The surface covered by this nanobody was a largely helical patch of a bacterial SiaC family regulatory phosphoprotein domain-containing protein, where acidic side chains lay among aromatic and aliphatic ones. All structures and effects on binding described here were computed, and none was tested experimentally.

Target sequence: MNNLSIEATKYTPRIHFQADKHHLIIEGESYPENTIAFYQEVFDWLETYLETYAEEPLTVRIKISYFNSSSSKALFDLFDMLDQSAEQGKKISVSWLYAEGDDIAQEYGEDFQMDLESLDFELIEFADGEA

Starting nanobody: DVQLVESGGGLVQPGGSLRLSCAASESIFSRRIMAWYRQGPGEQRELVAVILSRGKTDYADSVKGRFTISRDNAKNMVYLLMSNLRPEDTAVYYCNRLFREPWGQGTQVTVSS

Here is the predicted structure of the unmutated complex.
């Protein structure tokens, strides 16, 4: 299947999903004007990927410095999809990266992690300039 | 076992104020991001206000400047102070952690002249 690449804007994150490398990246800021429309392409791609590559290990890197409440729902649904796939046996590792001092991003990551049953979800703090 | 109880709703005139309360079980409330949601007639439930366990808040654009969410971690309570109410604020209001079952019965707010 094809890779998915969406360039970042001021209001939407960079999406870089590499099917052939089994590595997904979401990074930047997320407060799109139409959150459902922006994330629908991401969900559709991911659903196809998970159906196609049930056996291959997947790594996911999430680094969002700011996001609004509608984006938090989109992220929540994304992690649910990954958690369900992991429950069915797929090996998935998610890294939630947050900047040192970003209490909001840290607490959202902690809250997402609390509800996950099978998904490997790691919170990773980084210092300014390491990104 | 009752895990979420919303209260404080009622009938109010436009421009009026109400204070909603939510009693949550420890298992739902502890160390969680908590939120108020609302569901109008024929509408889907929408997020209204969010409060982090450490107290930082965020609001939907439609209620910014009019609504204030707060929490009392010692009592497992969440509150929503609503002021300058408008007819479009009419809904059943629910509190919960982010996006998970179970839901309480909610509390009805009706804004009508």

Residues are numbered sequentially along each chain, without an antibody numbering scheme. Of the nanobody's three binding loops, CDR1 initially lay against target Glu107, Tyr108, Asp111, Met114 and Asp115. CDR2 met target Ile104, Glu107 and Glu110, while CDR3 reached target Lys73, Phe76, Asp80, Tyr108 and Asp115.

## Round 1: Positions 53, 54 and 56

Taken together, Ser53 to Pro, Arg54 to Asn and Lys56 to Asn were predicted to favor binding, and this variant became the current lead. Pro53 gave up serine's hydrogen bonds to target Glu107. Asn54 traded salt bridges with target Glu107 and Glu110 for hydrogen bonding and packing at Glu107, while Asn56 stayed against target Ile104. Elsewhere, binder Arg100 replaced Arg32 as the salt-bridge partner of target Asp111 and also bonded to its backbone, which may have outweighed the losses.

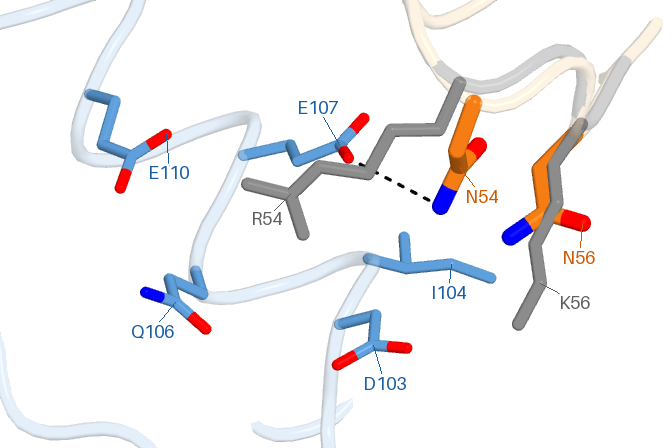
Arg54 to Asn and Lys56 to Asn near target Ile104, Glu107 and Glu110, with old side chains gray, new ones orange and target residues blue. Throughout, dashed lines are the polar contacts of just the one model drawn; the text goes by what most predictions agree on, which may be fewer bonds.

## Round 2: Positions 32, 54 and 100

What Arg32 to Lys, Asn54 to Leu and Arg100 to Gly did to predicted binding was reduce it sharply. The variant could not be placed reliably on the target. In the current lead, Arg100 rested on target Phe76 and paired with Asp111 and Asp115. Glycine has no side chain to do either, a plausible cause, though the other substitutions may have contributed.

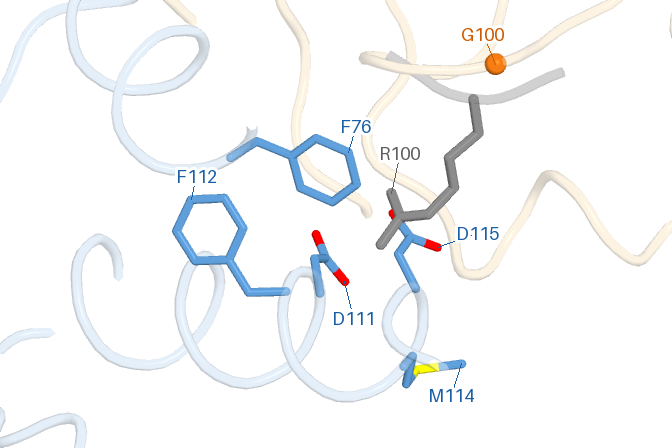
Arg100 to Gly beside target Phe76, Asp111 and Asp115.

## Round 3: Positions 53, 54 and 99

With Pro53 to Arg, Asn54 to Ser and Phe99 to Leu, the variant was modelled as a far worse binder than the current lead. Arg53 gained a salt bridge to target Glu110, but Ser54 only grazed target Glu107, and the smaller Leu99 no longer reached target Ser72. Binder Arg100 also released target Asp111. The new charge pair apparently could not offset these losses.

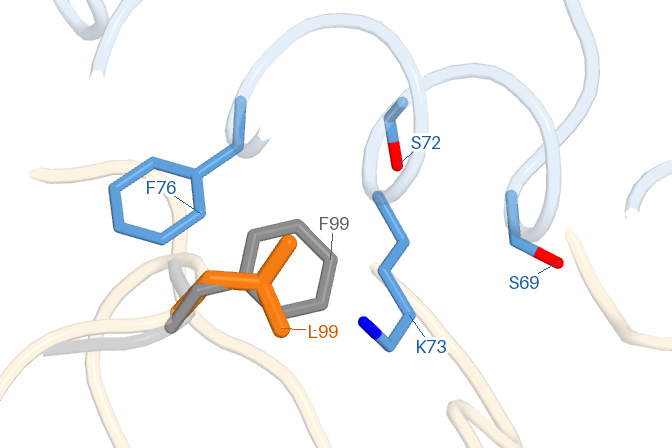
Phe99 to Leu beside target Ser72, Lys73 and Phe76.

## Round 4: Positions 33, 52 and 58

Within the binder, Ile33 to Met, Leu52 to His and Asp58 to Pro greatly decreased predicted affinity. No dependable bound arrangement emerged. Ile33 had fitted against target Tyr108 and Asp111, and Leu52 against target Ile104 and Glu107, while Asp58 had hardly met target Phe67. Disturbed packing or a backbone constrained by proline could have been responsible.

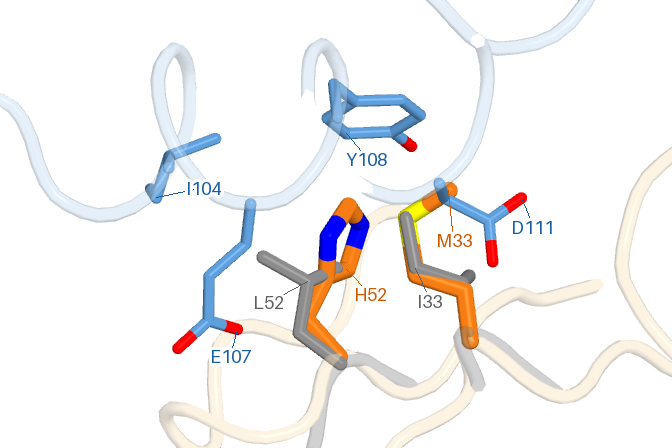
Ile33 to Met and Leu52 to His, overlaid on the earlier design's pose, near target Ile104, Tyr108 and Asp111.

## Round 5: Positions 31 and 54

As a pair, Arg31 to Lys and Asn54 to Thr appeared to favor binding in the models, and both were carried forward. Lys31, like arginine, just brushed target Met114. Thr54 preserved the hydrogen bonding and packing with target Glu107. These unchanged contacts did not explain the gain.

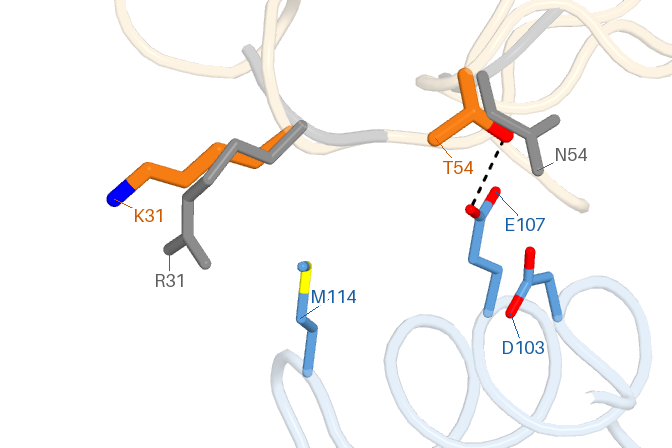
Asn54 to Thr and Arg31 to Lys with target Asp103, Glu107 and Met114.

## Round 6: Positions 28, 54 and 56

The computed effect of Ile28 to Thr, Thr54 to Ser and Asn56 to His was to improve binding, so all three entered the current lead. Thr28 made a new, faint contact with target Met114, and His56 remained against target Ile104. Ser54 exchanged packing on target Glu107 for an additional hydrogen bond involving the backbone. That bond may have helped, but it seemed to depend on context, since serine had not formed it in round 3.

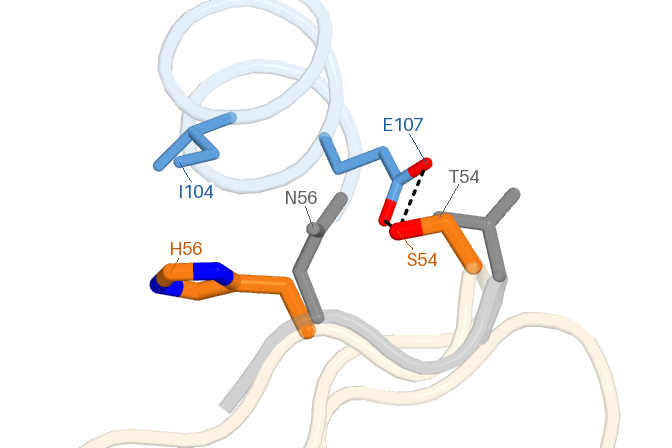
Thr54 to Ser and Asn56 to His beside target Ile104 and Glu107.

## Round 7: Positions 33, 52 and 99

Ile33 to Thr, Leu52 to His and Phe99 to Gly gave a much poorer predicted binder than the current lead. Its position on the target was uncertain. Ile33 and Leu52 had both contacted target Tyr108, and Phe99 had covered target Ser72, Lys73 and Phe76. Removing hydrophobic surface from all three loops probably left too little to bury.

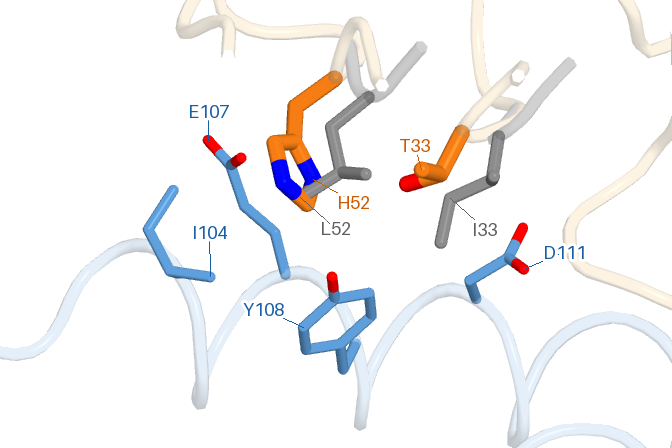
Leu52 to His and Ile33 to Thr near target Ile104, Tyr108 and Asp111.

## Round 8: Positions 52 and 100

Changing Leu52 to Tyr and Arg100 to Tyr steeply lowered the binder's expected affinity. Tyr52 added a hydrogen bond to target Tyr108 but left Glu107. Tyr100 made no lasting contact, forfeiting arginine's salt bridges and its bonds to the target backbone at Asp111 and Met114. A neutral ring seemed ill suited to this acidic patch.

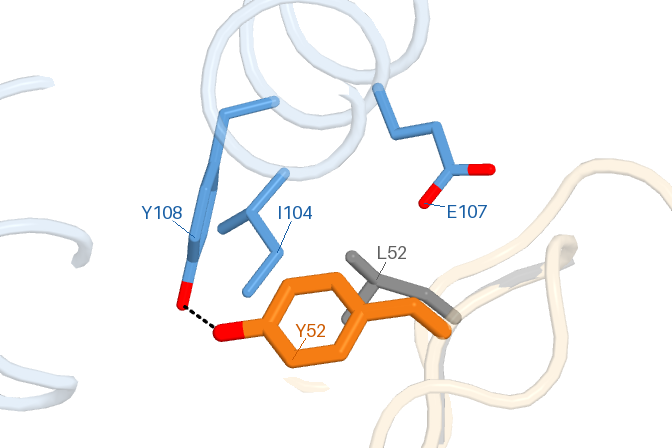
Leu52 to Tyr beside target Ile104, Glu107 and Tyr108.

## Round 9: Positions 52, 54 and 99

In combination, Leu52 to Val, Ser54 to His and Phe99 to Leu were predicted to disfavor binding strongly. His54 kept the hydrogen bonds to target Glu107 and added packing. However, Val52 retained only target Tyr108, Leu99 retained only target Lys73, and binder Arg100 lost its bond to the backbone of target Met114. The smaller hydrophobic side chains probably lacked reach.

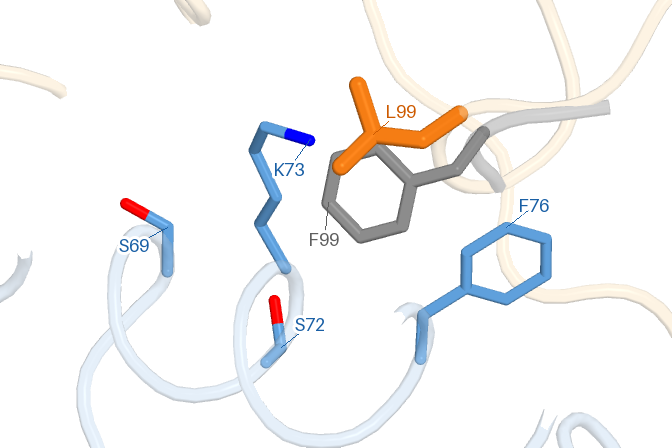
Phe99 to Leu with target Ser69, Ser72, Lys73 and Phe76.

## Round 10: Positions 32, 99 and 100

What Arg32 to Phe, Phe99 to Asp and Arg100 to Ala did to modelled binding was weaken it severely. No trustworthy complex resulted. Both arginines had paired with target Asp115, and Phe99 had leaned on target Phe76. Removing two positive charges and adding a negative one likely clashed with the acidic character of the site.

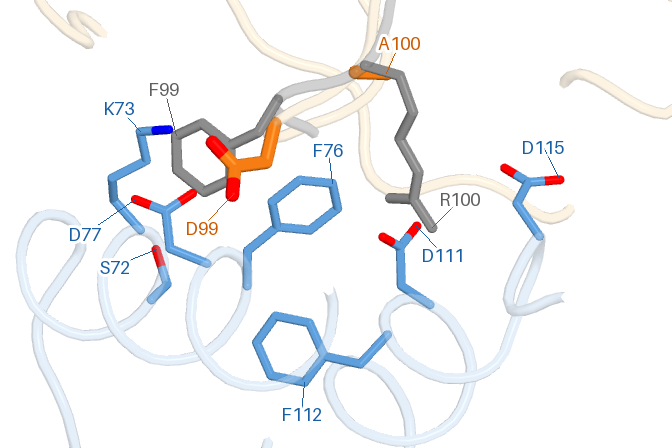
Phe99 to Asp and Arg100 to Ala, overlaid on the earlier design's pose, near target Phe76, Asp111 and Asp115.

## Round 11: Positions 52, 56 and 98

The variant with Leu52 to Arg, His56 to Ile and Leu98 to Val was expected to bind far less well than the current lead. Arg52 formed a salt bridge with target Glu107 but lost Tyr108, which Val98 now scarcely reached. Ile56 came away from target Ile104. As in round 3, a new salt bridge seemed poor compensation for lost packing.

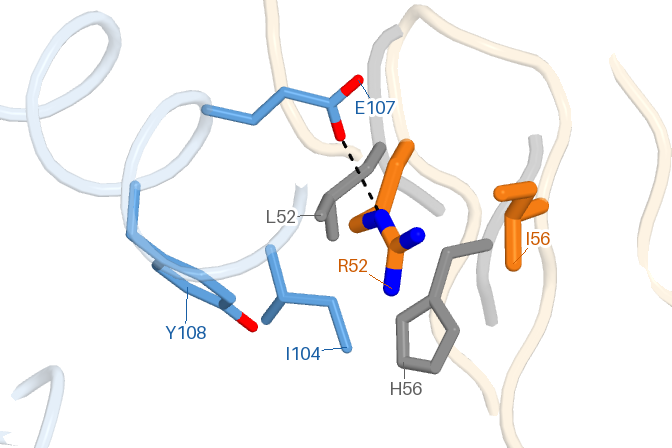
Leu52 to Arg and His56 to Ile near target Ile104, Glu107 and Tyr108.

## Round 12: Positions 53, 54 and 100

In the binder, Pro53 to Asn, Ser54 to Asp and Arg100 to Tyr markedly decreased computed affinity. Asn53 made a backbone hydrogen bond with target Glu107, but Asp54 lost serine's bonds and put a negative charge near target Asp103 and Glu107. Tyr100 again found no stable partner. Repulsion and the missing arginine probably both mattered.

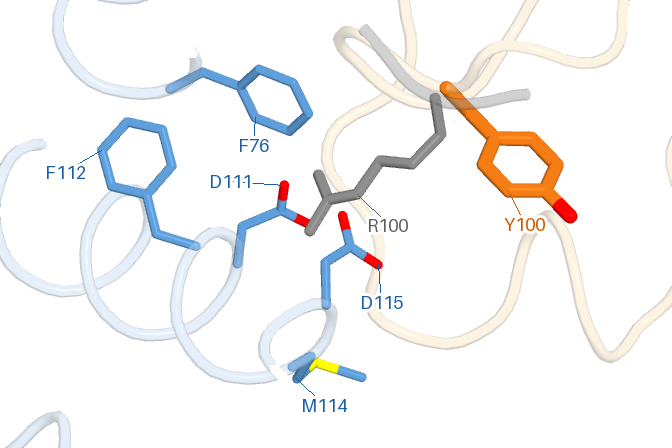
Arg100 to Tyr beside target Phe76, Asp111 and Asp115.

## Round 13: Positions 28, 52 and 98

Taken as a set, Thr28 to Lys, Leu52 to Asn and Leu98 to Ile weighed heavily against predicted binding. Lys28 settled onto target Met114, and Asn52 hydrogen-bonded to target Glu107. Yet positions 52 and 98 both lost target Tyr108, position 52 also left Ile104, and binder Phe99 slipped off target Ser72 and Phe76. The lost nonpolar contact likely dominated.

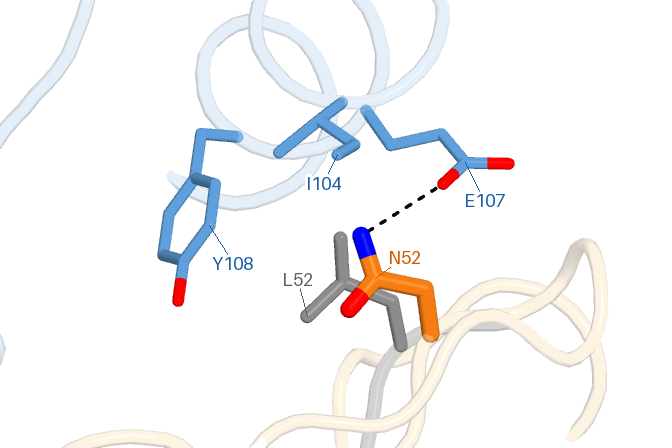
Leu52 to Asn beside target Ile104, Glu107 and Tyr108.

## Round 14: Positions 52, 99 and 100

The predicted effect of Leu52 to Ile, Phe99 to Leu and Arg100 to Lys was to reduce binding greatly. Ile52 kept leucine's partners, while Leu99 lost target Ser72. Lys100 held target Phe76 and Asp115 but lacked the Asp111 salt bridge and the backbone bonds. Charge alone may not replace arginine's guanidinium group, which donates hydrogen bonds across a wider span.

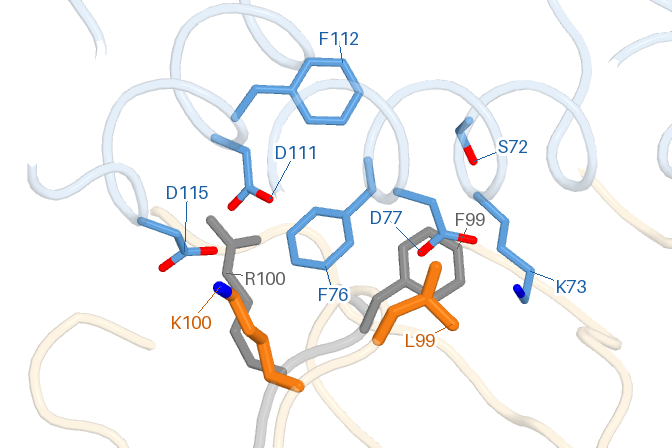
Arg100 to Lys and Phe99 to Leu near target Ser72, Phe76, Asp111 and Asp115.

## Round 15: Positions 28, 52 and 53

Thr28 to Leu, Leu52 to His and Pro53 to His produced a far weaker modelled binder than the current lead. Leu28 rested on target Met114, both histidines preserved the earlier packing, and His52 added a hydrogen bond to target Glu107. Binder Ser54 lost its backbone bond with that glutamate, but the contacts did not readily explain so large a decline.

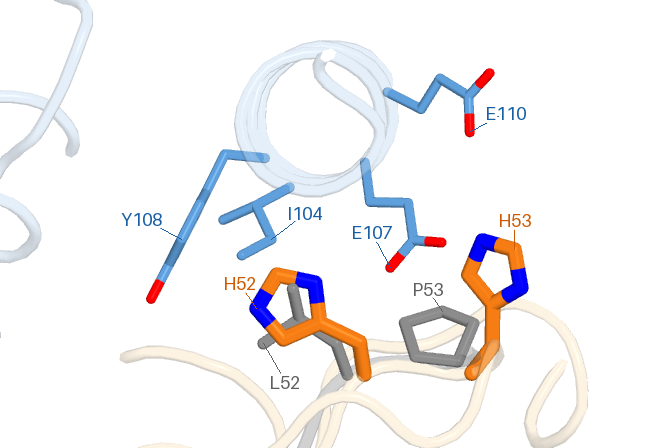
Leu52 to His and Pro53 to His near target Ile104, Glu107 and Tyr108.

## The resulting design

The best design came from round 6 and was predicted to bind far better than the starting nanobody. It carried Ile28 to Thr, Arg31 to Lys, Ser53 to Pro, Arg54 to Ser and Lys56 to His.

Final sequence: DVQLVESGGGLVQPGGSLRLSCAASESTFSKRIMAWYRQGPGEQRELVAVILPSGHTDYADSVKGRFTISRDNAKNMVYLLMSNLRPEDTAVYYCNRLFREPWGQGTQVTVSS

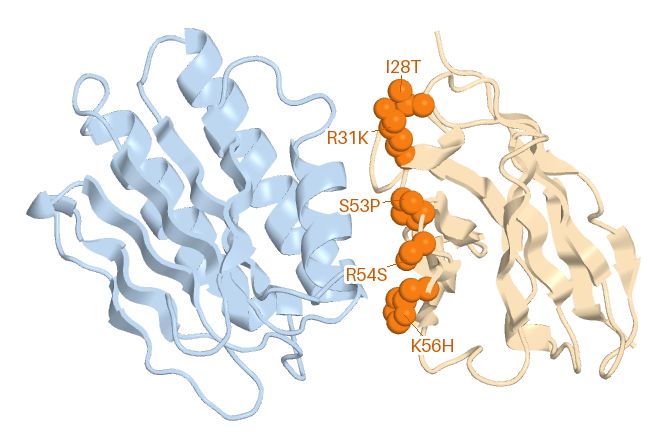
The whole final complex, with the target pale blue, the binder pale orange and side chains that differ from the start as orange spheres.

## What the target wanted

The predictions favored keeping three binder anchors: aliphatic Leu52 against target Ile104, Glu107 and Tyr108; aromatic Phe99 across target Ser72, Lys73 and Phe76; and Arg100 bridging target Asp111 and Asp115. Every variant that fell behind altered at least one of them, although none was changed alone. Around them, binder Ile33 and Leu98 supplied hydrophobic contact with target Tyr108, and binder Arg32 paired with target Asp115.

The favored CDR2 placed Pro53 and a small, neutral hydrogen-bonding residue at 54 beside target Glu107, with His56 on target Ile104. The models argued against a negative charge at binder position 54, against trading hydrophobic packing for an extra polar bond, and against assuming that conservative substitutions at the anchors were harmless.